Substitutions in a nanobody against a copper-binding protein

The target was a copper-binding protein from Planctomycetota.

Target sequence: MQTSRRLLTLGIILGLGLAAGCQRGPSGKDAKGQSYELKGKVTAVDLKKPAVTLDHQDIPGLMKAMQMEFRVEDAKLLEGIKPGDEVKGELVKEDSGPVITRLQKTVREP

Starting nanobody, numbered sequentially like the target: DVQLQESGGGLVQAGGSLRLSCAASGSILNFWFVGWWRQAPGKEREFVARIDFDGDTKLADSVKGRFTISIDSAENTLALQMNRLKPEDTAVYYCFARNASDYWGQGTQVTVSS

Folding the sequences together gives this model.
Amino acid sequence: MQTSRRLLTLGIILGLGLAAGCQRGPSGKDAKGQSYELKGKVTAVDLKKPAVTLDHQDIPGLMKAMQMEFRVEDAKLLEGIKPGDEVKGELVKEDSGPVITRLQKTVREP
Amino acid sequence: DVQLQESGGGLVQAGGSLRLSCAASGSILNFWFVGWWRQAPGKEREFVARIDFDGDTKLADSVKGRFTISIDSAENTLALQMNRLKPEDTAVYYCFARNASDYWGQGTQVTVSS
């Protein structure tokens, strides 16, 4: 119910476009629970670590385009992924480094 | 096959300063983090400072306010500026880098005389 949400505006009026918005989407993560979208091309896969190396595009707010190895949260994310594939996914920043939480091949689009 | 080589260690009096450098054979920007650990005689290796892949830095409480960590991307080096050194900072200082593997330098001795 969206009502419970909008109510909150405690004593301030507000129209809204205000920005601030609770913009974090409904992350199931902690207070910093940010996830970042990534896109890139697979250059290597290691099923044992498990990890994937990507030539990835800019990740706004996090890092510029580069080649980097990422640990994946679950080795099943690597099923069917091979060098040369174009992929998209999500990653989160953990204390031990960035971790990919979603990864899937993309189809070429016009 | 990442290689890390530290330099800048030596003997210094308490209250003095040293600057350590770490040269990397691969791009130092491509790690999840790079940093410094140290080991005093008879003790376990302990964390000193690091820079994460997104530029955030962390320092051990015992060195906050005295040590500064930085990367010179043009020179592909990691540095540790150590000010107001104390005898308890005496240790071998190791450059460290992590991605899916861990990489360590060979260490440089820092000795702080009282």
């Amino acid at each position: 119910m969206q009502t419970s949400r909008r109510l909150l505006t405690l004593g301030i009026i507000l129209g809204l476009g205000l920005a601030a918005g609770c913009q974090r989407g409904p992350s199931g993560k902690d207070a910093k629970g940010q996830s970042y979208e990534l896109k890139g091309k697979v250059t290597a896969v290691d099923l044992k670590k498990p990890a994937v190396t990507l030539d990835h595009q800019d990740i706004p707010g996090l890092m510029k385009a580069m080649q980097m190895e990422f640990r994946v949260e679950d080795a099943k994310l690597l099923e069917g992924i091979k060098p040369g594939d174009e992929v998209k996914g999500e990653l989160v920043k953990e204390d031990s480094g960035p971790v990919i939480t979603r990864l899937q091949k993309t189809v070429r689009e016009p | 096959d990442v290689q890390l080589q530290e330099s800048g260690g030596g003997l210094v009096q308490a209250g003095g300063s040293l600057r350590l450098s770490c040269a990397a054979s691969g791009s130092i920007l491509n790690f999840w983090f790079v940093g410094w650990w140290r080991q005093a005689p008879g003790k376990e290796r302990e964390f000193v400072a690091r820079i994460d892949f997104d530029g955030d830095t962390k320092l051990a409480d015992s060195v906050k306010g005295r040590f500064t960590i930085s990367i010179d991307s043009a020179e592909n080096t990691l540095a540790l500026q150590m000010n107001r050194l104390k005898p308890e900072d005496t240790a071998v200082y190791y450059c460290f880098a992590r991605n899916a593997s861990d990489y360590w330098g060979q260490g440089t001795q820092v000795t702080v005389s009282s």

All structures and binding changes described here were predicted by computation, not observed in experiments.

The first step changed the binder by F33L+R50S+F53W. The predicted outcome for binding was a large decline. In the starting design, F53 in CDR2 lay against target L62, M63, K93, G97 and P98, R50 hydrogen-bonded to the backbone of target D95, and F33 in CDR1 grazed D95 and S96. The variant could not be placed reliably. Tryptophan may have crowded that largely nonpolar patch, and serine was probably too short to reach D95.

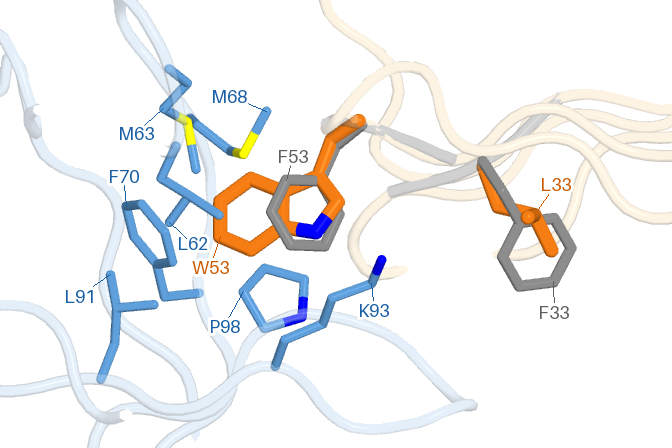
F53W and F33L overlaid on the earlier pose near target L62, M63 and P98, with old side chains in gray, new ones in orange and target residues in blue. Here and below, any dashes link polar atoms that lie close in one sampled model; the description keeps to bonds found in a majority of the models.

Predicted binding strength for W32N+D52G+D54Q was far lower than for the best design so far. Binder W32 in CDR1 had rested on target F70, R71, G97 and P98 and hydrogen-bonded to the E69 backbone, while D52 and D54 in CDR2 formed salt bridges with target K93. No dependable pose emerged, plausibly because a broad ring and the charges facing the lysine were removed together.

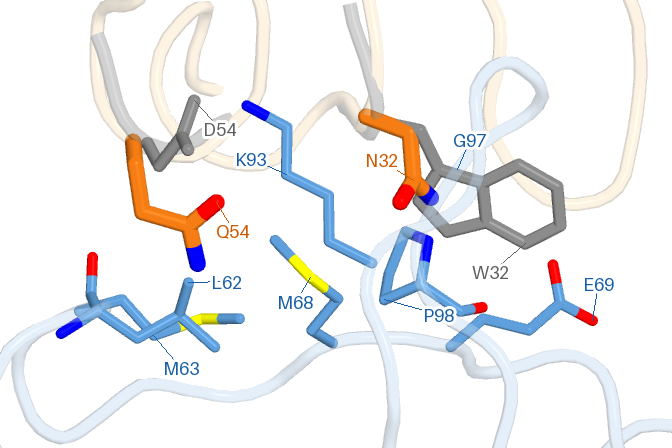
W32N and D54Q overlaid on the earlier pose near target E69, K93 and P98.

The F33D+V34A+D52A variant was expected to bind much less tightly than the best design so far. Its position on the target was uncertain. Alanine could not keep the salt bridge from binder D52 to target K93, and aspartate at 33 may have been repelled by target D95. Binder V34 had no stable target contact, so any effect there was probably on the nanobody's own structure.

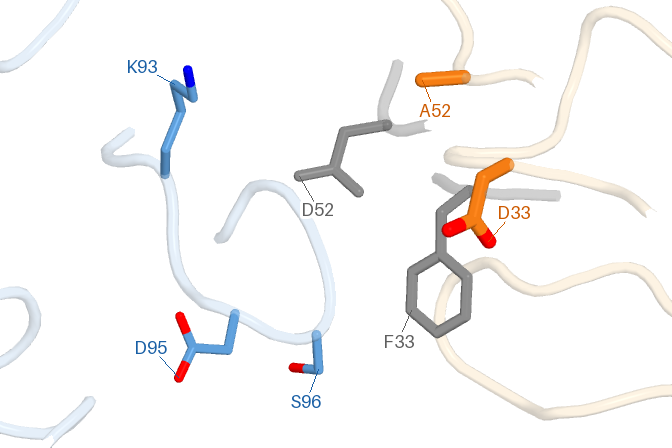
D52A and F33D with target K93, D95 and S96.

The next change was F31L+D56E+A100V, and the predicted outcome was an improvement. Binder L31 in CDR1 brushed target M68 as phenylalanine had, E56 in CDR2 kept the salt bridge to target K93, and V100 in CDR3 lay against target K49 and E69 like the alanine before it. Valine may have covered the nonpolar stems of those side chains better, but the unchanged partners did not explain the gain. All three substitutions were carried forward in the new best design so far.

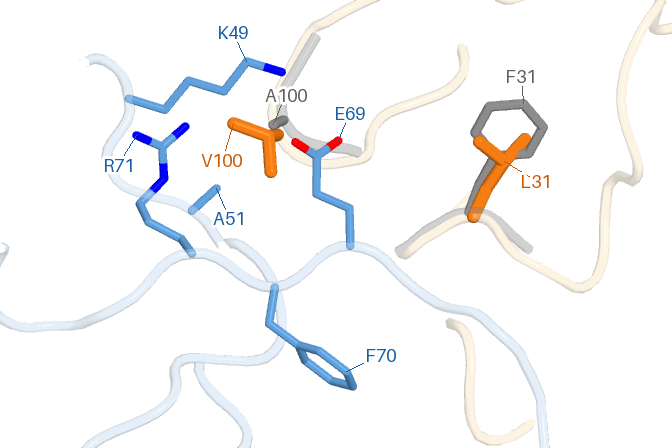
A100V and F31L with target K49, E69 and R71.

Binding for F53I+D54S+R98L was modelled as weaker than for the best design so far. The binder shifted, and I53 kept target M63 but traded L62, K93 and P98 for M66 and M68. S54 made a hydrogen bond to target K93 in place of a salt bridge, and L98 in CDR3 was peripheral, like the arginine. Binder W32 left target E69, F70 and R71 for L62, M63 and K93, close to where F53 had been. This suggested that the original CDR2 residues helped hold W32 in place.

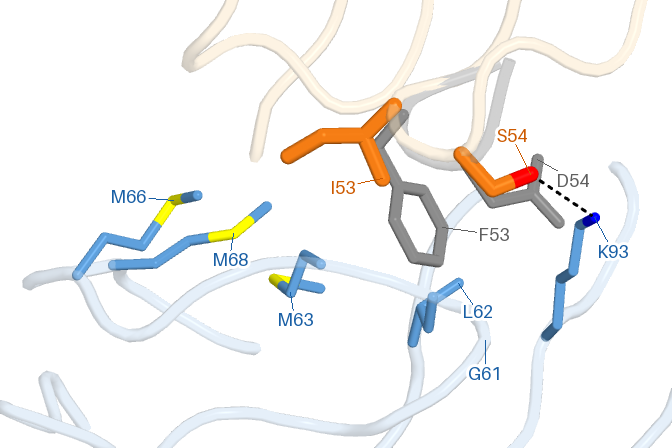
F53I and D54S with target L62, M63, M66 and K93, the old binder overlaid on the new pose.

The L29D+F53L variant was predicted to bind less tightly than the best design so far. Binder L53 retained target L62, M63 and P98 but lost K93, and the pose moved. In CDR1, D29 only skimmed target M66 and M68, as L29 had. Leucine may have filled the site at 53 less well than a flat ring, although a new charge beside the methionines could also have contributed.

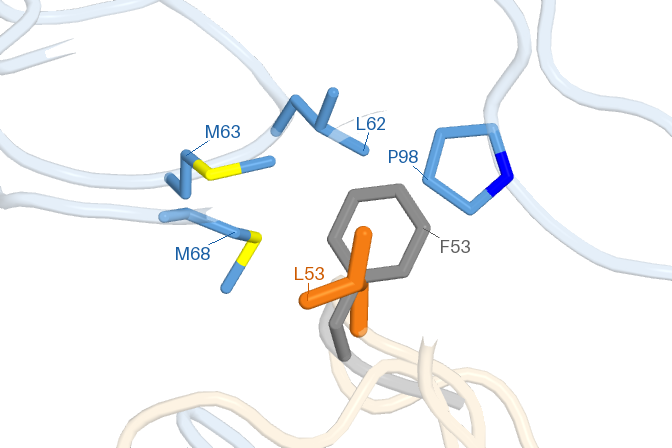
F53L with target L62, M63, M68 and P98, the old binder overlaid on the new pose.

The binder was next changed by L31F+F33V+R50H, with a large predicted decline in binding. In the best design so far, F33 lay against target S96, and R50 held target D95 through both a salt bridge and a backbone hydrogen bond. The variant had no trustworthy pose. Histidine is shorter than arginine and mostly neutral, which made it a likely poor partner for D95, though its effect was not separated from the others.

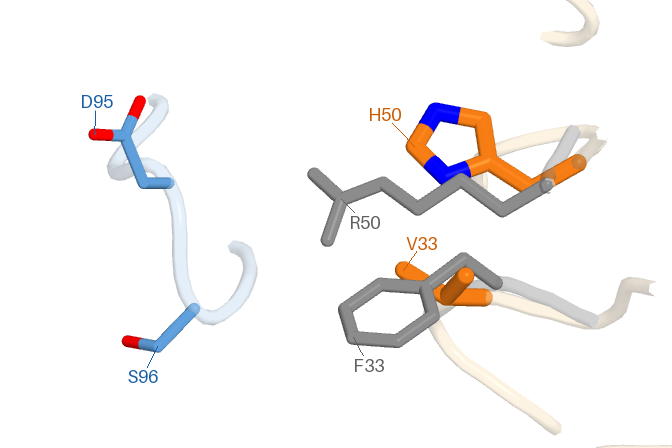
F33V and R50H with target D95 and S96.

Computed binding strength for W32S+F33S+E56W fell far below that of the best design so far. No bound arrangement was credible. The serines removed the CDR1 rings that had covered target M68, F70, R71 and S96 to P98, and tryptophan at 56 removed a charge facing target K93. Losing so much nonpolar surface from CDR1 was a plausible cause.

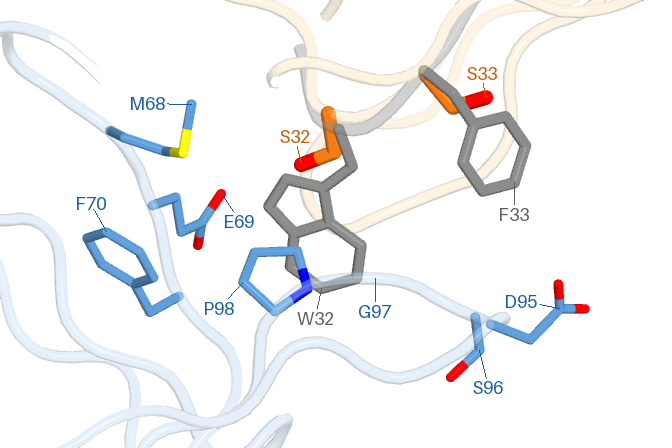
W32S and F33S overlaid on the earlier pose near target E69, F70, S96 and P98.

The W32Y+E56L+R98N variant was expected to bind more weakly than the best design so far. Binder Y32 kept most of tryptophan's contacts, including the hydrogen bond to the target E69 backbone, and added one to R71, but lost F70. Binder V100 also gained contact with R71. Neither L56 nor N98 engaged the target steadily, so a salt bridge to K93 was gone. Tyrosine appeared to be a partial stand-in for tryptophan, though the decline could not be assigned to one substitution.

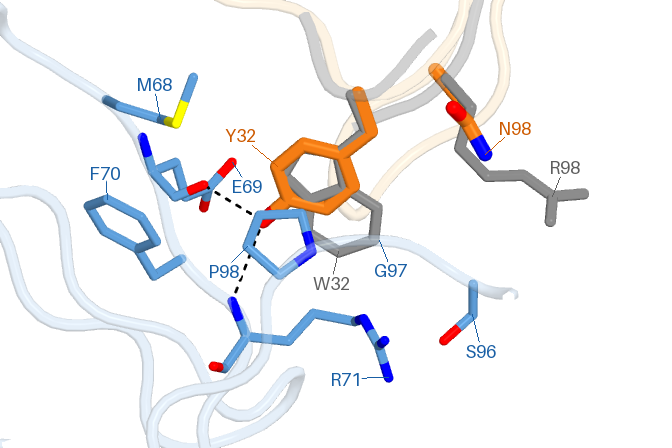
W32Y and R98N with target E69, F70, R71 and S96, the old binder overlaid on the new pose.

Another step introduced L29V+W32L+S101W, and the predicted outcome was a steep decline. The variant found no convincing placement. Binder L29 had been marginal and S101 in CDR3 had no lasting target contact, which pointed toward W32L without proving it. Leucine is nonpolar but has neither the flat face nor the side-chain hydrogen-bond donor that tryptophan could offer around target E69 and P98.

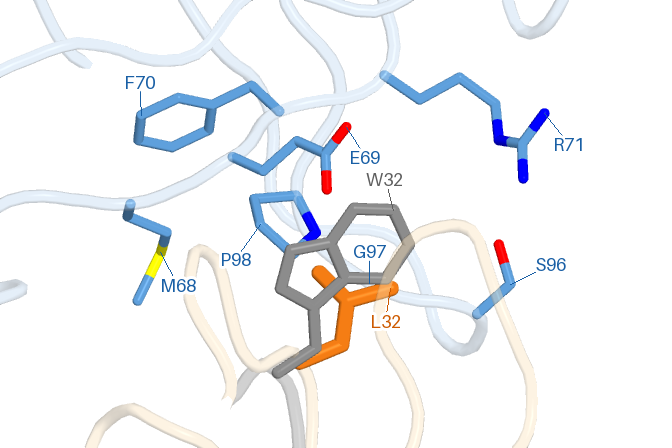
W32L overlaid on the earlier pose near target E69, F70, R71 and P98.

Predicted binding for L31F+R50N was much weaker than for the best design so far. Binder F31 grazed target M68 just as leucine had, whereas N50 lost both the salt bridge and the backbone hydrogen bond to target D95. Since the starting design had also carried F31, losing the long, positively charged arginine was the likelier cause.

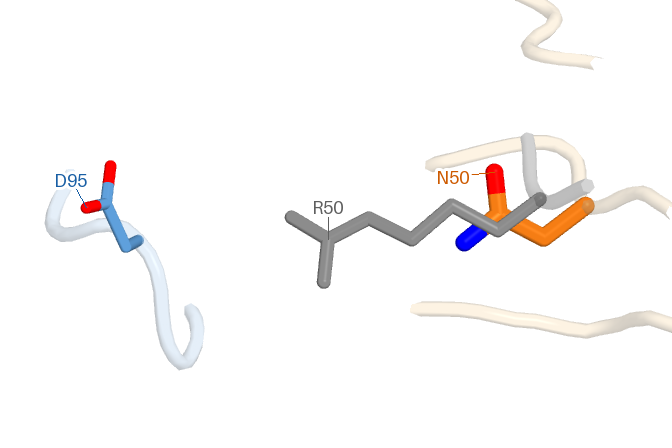
R50N with target D95.

The W32Q+R98Q variant was modelled to bind far less tightly than the best design so far. Its pose was unresolved. Binder R98 had only brushed target S96, and earlier variants with leucine or asparagine there had still docked, so W32Q seemed the more probable cause. Glutamine can donate a hydrogen bond but offers no ring to lay against target F70, G97 and P98.

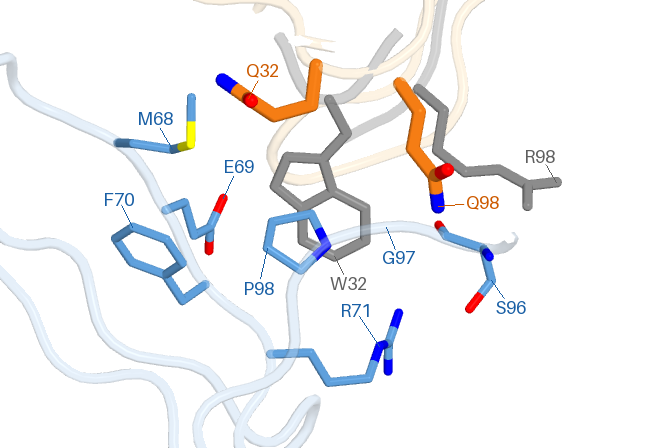
W32Q and R98Q overlaid on the earlier pose near target E69, F70, S96 and P98.

The following change was N30K+L31E, for which the predicted outcome was a large decline. Both binder residues had touched the target only lightly, N30 along M66 to M68 and L31 at M68, yet the variant could not be positioned with confidence. Such faint contacts did not account for the loss. Charges may have been unwelcome beside the methionines, or may have reshaped the loop carrying W32.

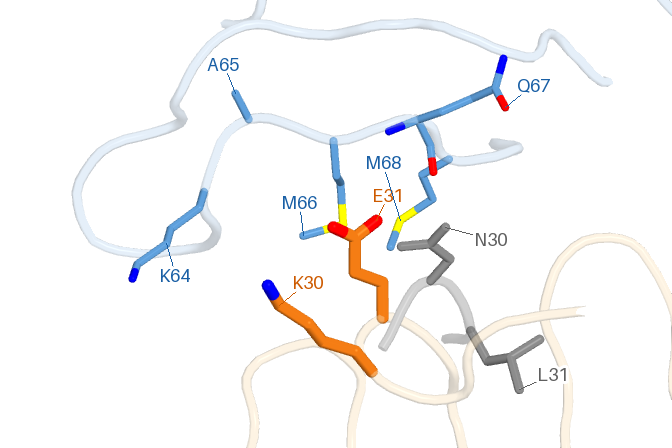
N30K and L31E overlaid on the earlier pose near target M66, Q67 and M68.

Computed binding strength for D52E+K58Y was about level with the best design so far. The pose shifted, and the longer E52 formed a salt bridge with target K93, which D52 only grazed in the best design so far. Meanwhile binder E56 lost its own bridge to K93, and Y58 in CDR2 gave up lysine's bridge to target D95 for a light touch on K93. Gains and losses may have cancelled, and neither substitution was kept.

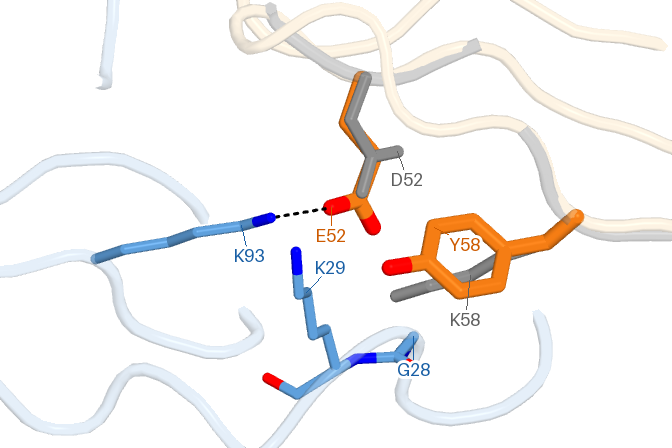
K58Y and D52E with target G28, K29 and K93, the old binder overlaid on the new pose.

The F33I+E56Y variant was predicted to bind more tightly than the best design so far. Binder I33 lay against target S96, as phenylalanine had. With a shift in pose, Y56 settled against G28 in a target loop instead of pairing with K93. Glycine leaves the backbone exposed, which can suit a flat ring, and binder D52 and D54 still paired with K93, so the charge at 56 was apparently dispensable. Neither substitution was tested alone, and both were carried forward.

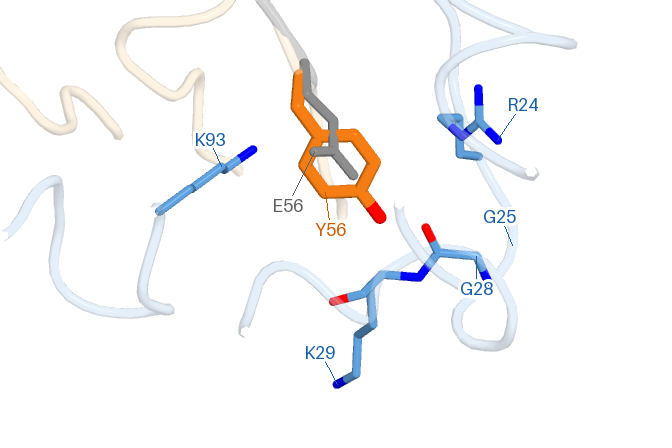
E56Y with target G25, G28, K29 and K93, the old binder overlaid on the new pose.

The binder was then changed by L29D+K58F, and the predicted outcome was a large decline. D29 lost leucine's faint contact with target M66 and M68, while position 58 had no stable target contact before or after. The pose nevertheless moved, breaking the packing of binder I33 on target S96 and of D52 on K93, along with the hydrogen bond from R50 to the D95 backbone. The damage appeared indirect. Both variants carrying L29D had shifted and fared worse, though always with another substitution present.

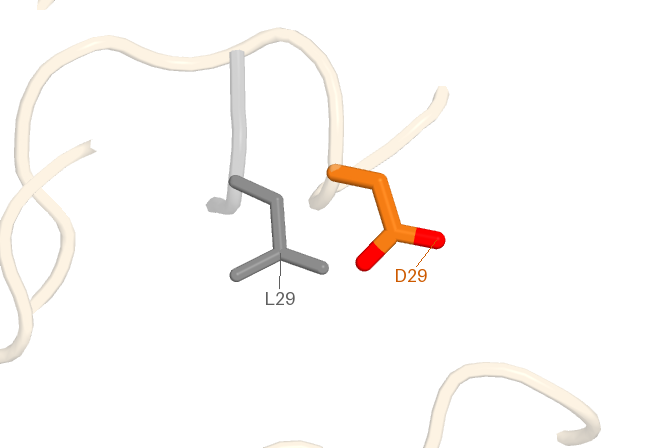
L29D, with no target residue near enough to be drawn.

The best design overall carried F31L+F33I+D56Y+A100V. It was predicted to bind far better than the starting nanobody, with moderate confidence in the modelled interface.

Final sequence: DVQLQESGGGLVQAGGSLRLSCAASGSILNLWIVGWWRQAPGKEREFVARIDFDGYTKLADSVKGRFTISIDSAENTLALQMNRLKPEDTAVYYCFARNVSDYWGQGTQVTVSS

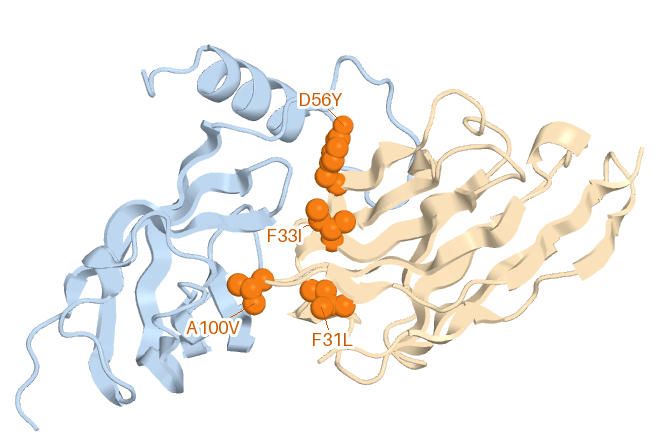
The whole final complex, with the target in pale blue, the binder in pale orange and side chains that differ from the start as orange spheres.

For this target, the predictions favored aromatic residues at the center of the interface. Binder W32 covered target F70, R71, G97 and P98 and hydrogen-bonded to the E69 backbone, while F53 covered L62, M63, K93, G97 and P98. Around these rings they favored complementary charges, with binder R50 reaching target D95 and acidic residues at 52 and 54 facing K93. At the edges they favored uncharged packing, with binder L31 near target M68, I33 on S96, Y56 on G28, and V100 on K49 and E69 with a backbone hydrogen bond to R71. These edge residues arrived in combinations, so their individual worth remained uncertain.

The predictions disfavored every variant that replaced binder W32, R50, F53 or D54, put a charge at 29 to 31, or placed serine or aspartate at 33, although each also carried other substitutions. They favored preserving the central rings and their charged neighbors, and treating even lightly contacting CDR1 residues with care, since these may help hold the binding loop in place.